The target is a toxin from Spirosomataceae: MYELRVTQSAIQDITEILIYTLLEFGENQSKKYENQIDEHIRSIGINPFIGHSRIDIPKECLALPFGGHVLVYKIENSTIFILRVLNQRMDFLNLF

Starting nanobody, numbered sequentially along the chain: QVQLQESGGGLVQAGGSLRLSCAASGTVSSQKSMGWYRQAPGKEREFVATIDRDGIRIYADSVKGRFTISRDNAKNTVYLQMNSLKPEDTAVYYCAVSKGGFLSVLLKYGYWGQGTQVTVSS

Co-folded model of the target and the binder:
């Protein structure tokens, strides 16, 4: 099983997503989405190769889409770095 | 109700090691996440590490492989092995237990202990 590290940017991304979901859709939807994020990060920890490379993110990174967002991460020396959680509609070329 | 008792803090020279322990008592489910935060003087609490019941470990990038979290589910105890300590690791370290998954610890929800002081001298 891989070790996971989370960047401060990823923590902030998740926080902003859950605040938005809470304000727009209420507490139940925010908790559901929190669980969904938790499960996808857990799944990456179990098998980090479930994400995909993309031309619009750095070549060392993988992307795992879920619920209108994309987890962007990389693997180095048996450690998984959760880098960002981005809205699927963003232009990723300008973010990296 | 959950009660948390941290131990293992102290004064150590830079480059040294400490091992923190936190025993949880009360109604702690085997599916709950446990973890550590720290607060340096004049700063907000920051996430250090969390481990869930299945042993998935998540660390803040700032500890860069110097810290290892582990848990003993039979004893409801979480440990933080801290190696290669630096003066910037000086803080009060808090044990945390989450009602939910590891994101709850990462996002600062849940129950907190009283803290244990770690001081790293140069």
């Amino acid at each position: 099983m891989y070790e996971l590290r989370v960047t401060q940017s990823a923590i902030q991304d998740i926080t902003e997503i859950l605040i938005y979901t809470l304000l727009e859709f209420g507490e139940n939807q925010s908790k559901k989405y929190e669980n969904q994020i938790d499960e996808h990060i857990r799944s990456i920890g179990i098998n980090p190769f479930i994400g995909h490379s993309r031309i619009d993110i750095p070549k060392e990174c993988l992307a795992l889409p879920f619920g209108g967002h994309v987890l962007v991460y990389k693997i180095e020396n048996s450690t998984i770095f959760i880098l960002r959680v981005l809205n699927q509609r963003m232009d990723f070329l300008n973010l990296f | 109700q959950v009660q948390l008792q941290e131990s293992g803090g102290g004064l150590v020279q830079a480059g040294g090691s400490l091992r923190l322990s936190c025993a949880a008592s009360g109604t702690v489910s085997s599916q709950k996440s446990m973890g550590w935060y720290r607060q340096a003087p004049g700063k907000e609490r920051e996430f250090v590490a969390t481990i869930d019941r299945d042993g998935i470990r998540i660390y803040a990038d700032s500890v860069k492989g110097r810290f290892t979290i582990s848990r003993d589910n039979a004893k409801n105890t979480v440990y933080l092995q801290m190696n290669s300590l630096k003066p910037e690791d000086t803080a009060v370290y808090y044990c945390a237990v989450s009602k939910g998954g590891f994101l709850s610890v990462l996002l600062k929800y849940g129950y907190w202990g009283q803290g244990t002081q770690v001081t790293v001298s140069s």

All structures and binding effects here are computed, and none has been tested by experiment.

## Design 1

I56T/Y59H/F102H is predicted to bind more weakly than the starting nanobody. In CDR2, T56 gives up isoleucine's packing on target M1 and R42, while H59 keeps the backbone hydrogen bonds to target L4 and V6 but leaves E3. In CDR3, H102 retains only packing on target D38, losing I41 and R42. The pose shifts, and no single substitution can be blamed.

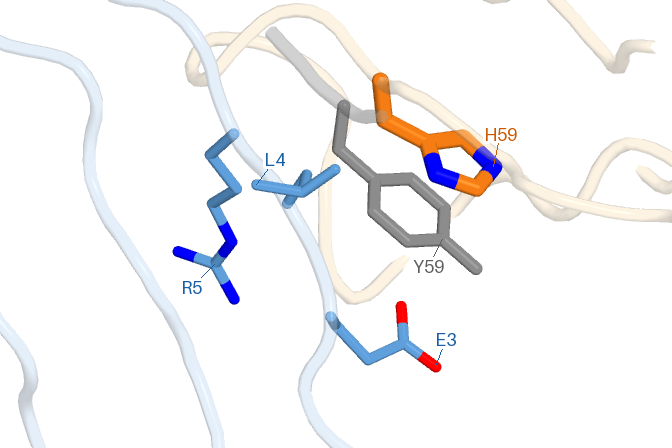
Y59H near target E3, L4 and R5, with the old side chain gray, the new one orange and target residues blue. Throughout, dashed lines are the polar contacts of just the one model drawn; some don't hold up in repeat predictions, and the text doesn't count them.

## Design 2

With I58S, predicted affinity is much lower. The isoleucine lies against L4 and V6 on a target strand, and serine yields no reliable pose. It is probably too small and polar to cover that hydrophobic patch.

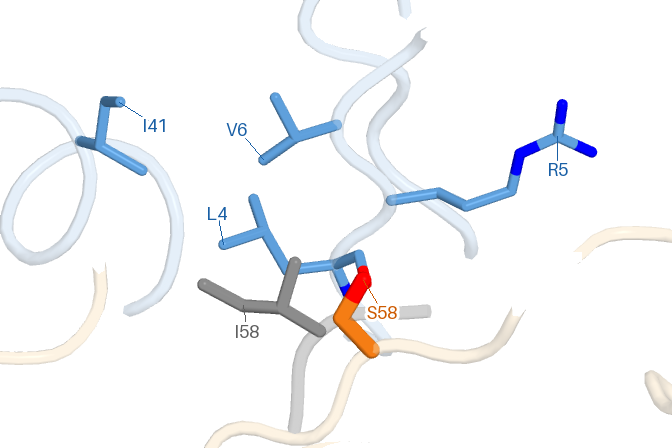
I58S with target L4, R5, V6 and I41.

## Design 3

I56E sends computed binding sharply down. The packing on target M1 and R42 has no dependable modeled replacement, since the complex cannot be placed with confidence. A nearby arginine is apparently not enough to make an acid welcome here.

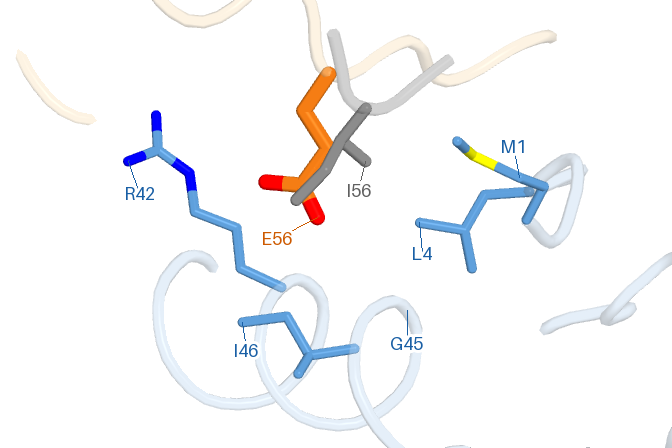
I56E with target M1, L4, R42, G45 and I46.

## Design 4

R57P/I58D/Y59F is predicted to bind worse, and its pose is uncertain. This CDR2 segment pairs with the target strand through backbone hydrogen bonds from R57 and Y59. Proline lacks an amide hydrogen and aspartate brings charge to target L4 and V6, so either could disturb the pairing, but the effects are not separated.

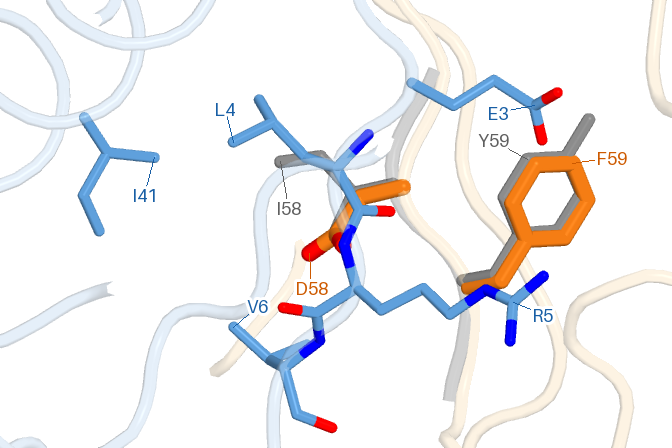
Y59F and I58D laid onto the earlier pose, with target E3, L4, R5, V6 and I41.

## Design 5

I58L is predicted to bind more tightly and becomes the incumbent. Leucine keeps target L4 and V6 and adds R5, suggesting that its shape fits the strand better. Binder L107 also gains target E34, although I56 leaves target M1, L106 leaves V6, and S104 loses its hydrogen bond to E34.

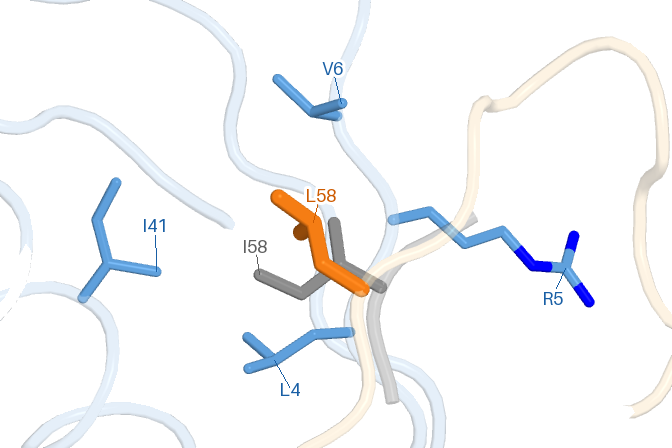
I58L with target L4, R5, V6 and I41.

## Design 6

Computed binding goes down steeply with F102D. The phenylalanine spans D38, I41 and R42 on a target helix, with a backbone hydrogen bond to D38. Aspartate only packs against D38, acid beside acid. The pose shifts and binder L103 loses helix contacts too, so the ring probably anchors this part of CDR3.

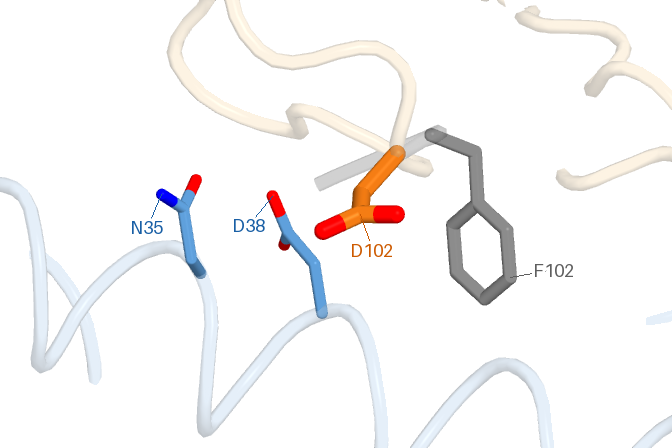
F102D with target N35 and D38, the old binder laid onto the new pose.

## Design 7

For L103R, predicted affinity is far lower. Arginine gains a salt bridge to target E34 and a hydrogen bond to N35, but abandons leucine's contacts with I37 and D38. The shifted pose also brings binder R53 near the like-charged target R42. The new polar bonds seem a poor trade for leucine's fit.

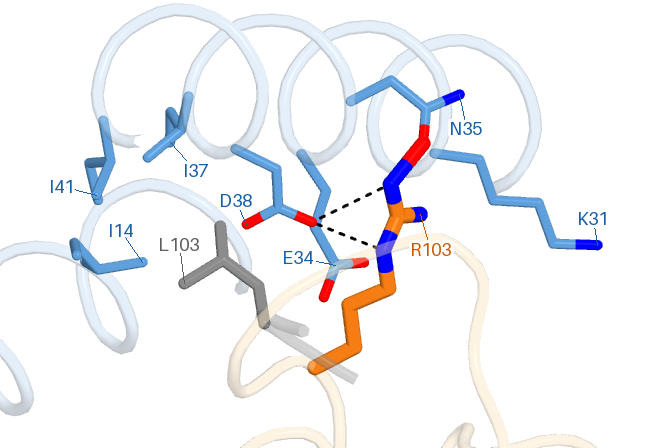
L103R with target I14, K31, E34, N35, I37, D38 and I41.

## Design 8

I56F raises predicted affinity and joins L58 in the incumbent. The ring keeps target R42 and also reaches L4, plausibly filling the space between helix and strand. The gain comes even though binder D54 loses its salt bridge to R42 and L103 its backbone hydrogen bond to target D38.

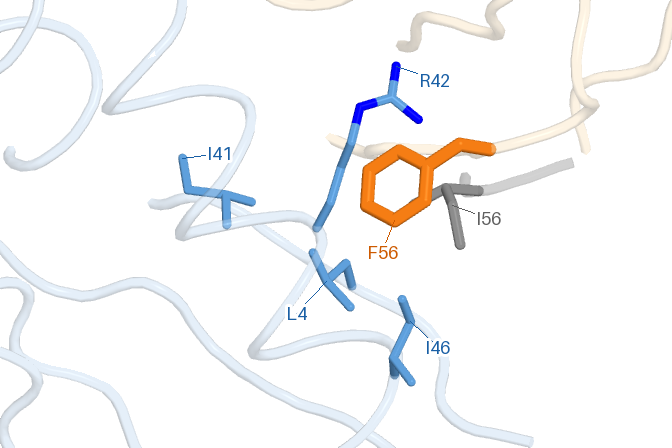
I56F with target L4, I41, R42 and I46.

## Design 9

D52N is predicted to bind much more weakly. The CDR2 aspartate forms a salt bridge with target R42, whereas the neutral amide only grazes it, and binder F102 loses its packing there as well. With D54 already disengaged, nothing appears to compensate.

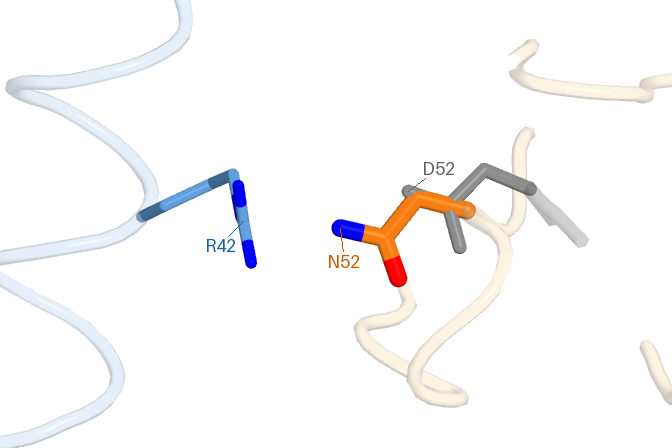
D52N with target R42.

## Design 10

D52Y leaves computed binding about the same, and the incumbent stays. Tyrosine replaces the salt bridge with packing on target D38 and R42 and a hydrogen bond to D38. Binder D54 regains its bridge to R42 and K32 forms one with D38, perhaps offsetting packing lost by binder F47, L58 and F102.

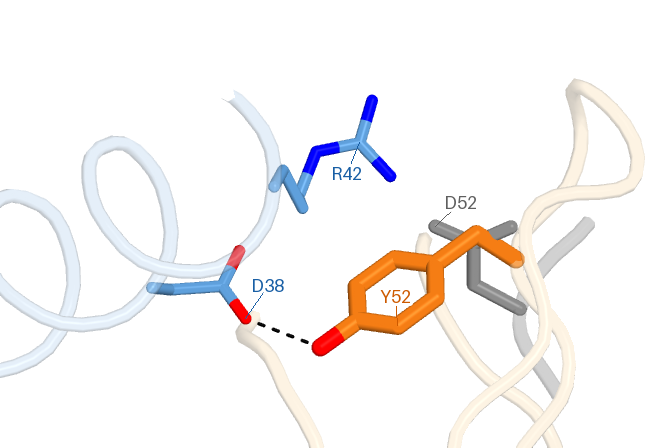
D52Y with target D38 and R42.

## Design 11

Predicted affinity is lower with L58P. Where leucine covers target L4, R5 and V6, proline merely brushes L4 and V6, and binder F47 also loses V6. Nonpolar character alone seems insufficient without leucine's reach and a backbone suited to strand pairing.

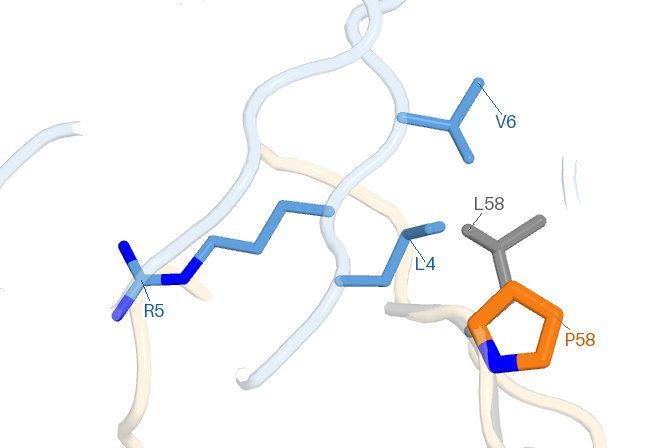
L58P with target L4, R5 and V6.

## Design 12

Y109R is predicted to bind better and is carried forward. The CDR3 tyrosine hardly meets target E34, while arginine forms a salt bridge with it, and framework D61 gains another with target R5. Reaching E34 from here likely pays because little packing is sacrificed.

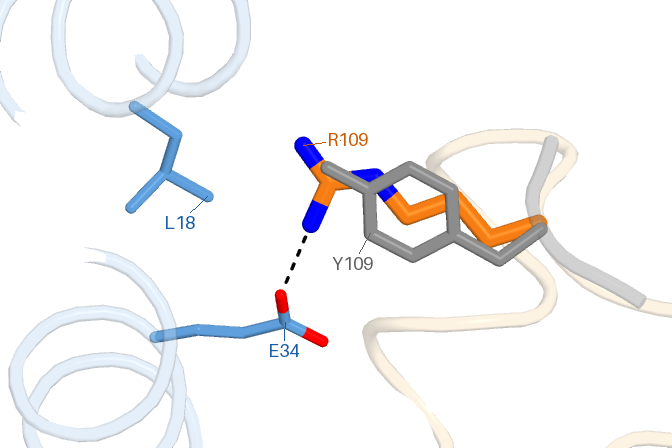
Y109R with target L18 and E34.

## Design 13

L103R, tried on the new incumbent, is predicted to bind worse. This time arginine leaves target E34, I37 and D38 for another helix, lying on I14 and L18 and hydrogen bonding to T15. Binder F102 loses its backbone bond to D38, and D61 its bridge to R5. In both backgrounds, arginine vacates the site leucine fills.

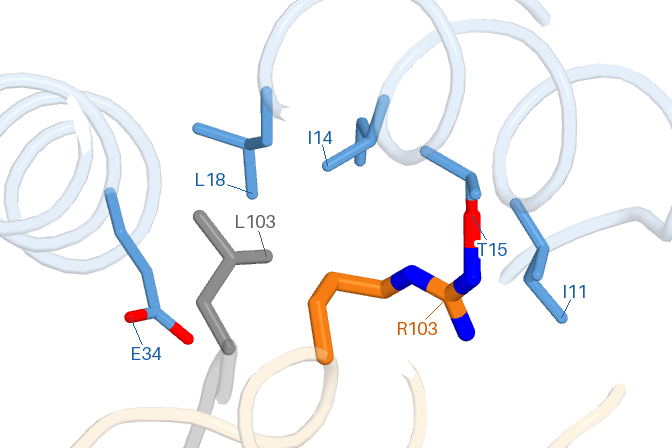
L103R with target I11, I14, T15, L18 and E34, the old binder laid onto the new pose.

## Design 14

With Q31I/D52L/L106V, computed binding goes up, and all three substitutions enter the incumbent. Position 31 in CDR1 has no stable target contact before or after. L52 only skims target R42, whose salt bridge passes to binder D54, and V106 keeps target I11 but not V6. These contacts do not explain the gain, and no substitution can be credited alone.

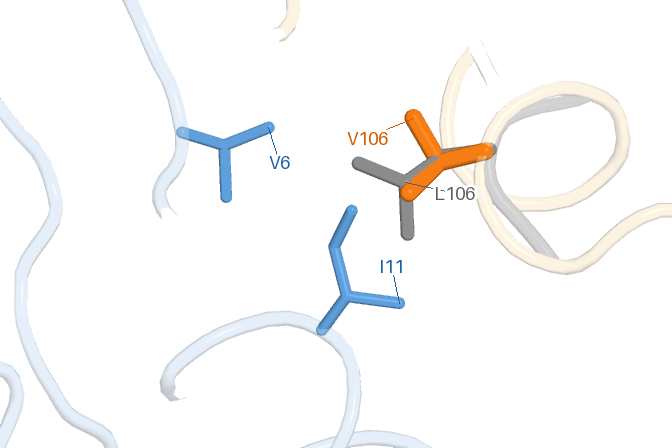
L106V with target V6 and I11.

## Design 15

L58Q/G101P/L103Y is predicted to bind far more weakly. Q58 keeps target L4 and V6 but loses R5. P101 presses on target E34, N35 and D38, where glycine made little contact, and Y103 leaves that helix for I14. Binder F102 also loses its backbone bond to D38. CDR3 may be poorly seated, though any of the substitutions could contribute.

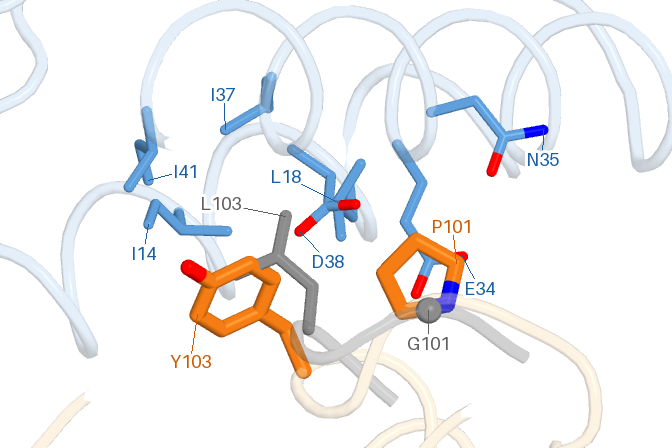
L103Y and G101P with target I14, L18, E34, N35, I37, D38 and I41.

## Design 16

L52P brings a large drop in predicted affinity. Only a glancing contact with target R42 disappears at that position, while binder D61 loses its bridge to R5 and F56 picks up target M1 and G45. This hardly accounts for the drop; proline may strain the CDR2 backbone.

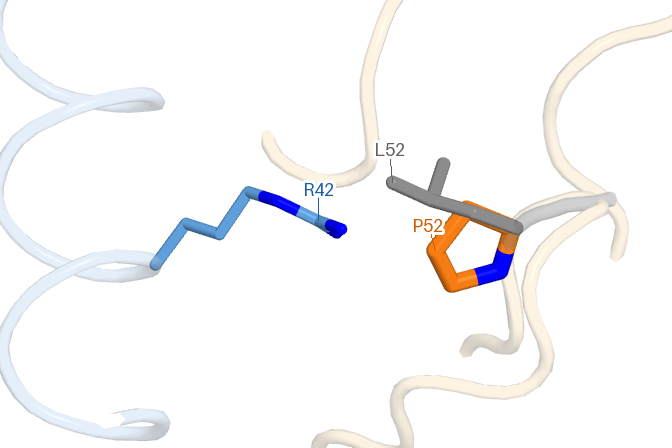
L52P with target R42.

## Design 17

D54Y is predicted to bind worse. The salt bridge to target R42 vanishes, tyrosine finds no lasting contact, and nothing else changes. With leucine at 52, D54 probably matters as the remaining acidic partner for R42.

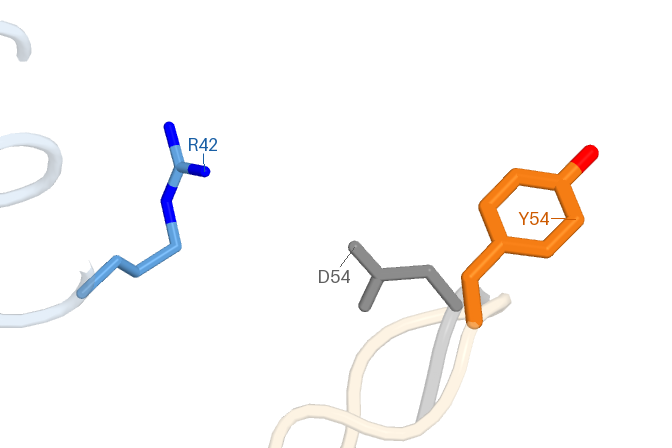
D54Y with target R42.

## What the predictions favor

The best is design 14, which carries Q31I/D52L/I56F/I58L/L106V/Y109R. It has a confidently modeled interface and is predicted to bind far more tightly than the starting nanobody.

Final sequence: QVQLQESGGGLVQAGGSLRLSCAASGTVSSIKSMGWYRQAPGKEREFVATILRDGFRLYADSVKGRFTISRDNAKNTVYLQMNSLKPEDTAVYYCAVSKGGFLSVVLKRGYWGQGTQVTVSS

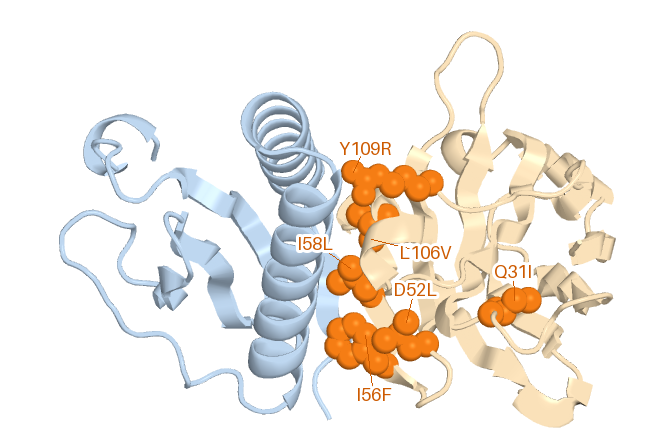
The final complex, with the target pale blue, the binder pale orange and side chains that differ from the start as orange spheres.

On the target strand, the predictions favor backbone pairing by binder Y59 and D61, with generous hydrophobic side chains alongside: leucine at 58 over L4, R5 and V6, and phenylalanine at 56 between L4 and R42. On the helices, they favor keeping binder F102 against D38, I41 and R42, and L103 against E34, I37 and D38, while V106 and L107 cover target I11, I14 and T15.

Charge appears most useful where it supplements this packing: binder R109 with target E34, D61 with R5, and an acid for R42, supplied finally by D54. Position 52 need not be acidic in the designs where D54 takes over, although asparagine and proline fare badly there. The models disfavor acids at 56 or 102, serine or proline at 58, and arginine at 103, even when it makes a salt bridge.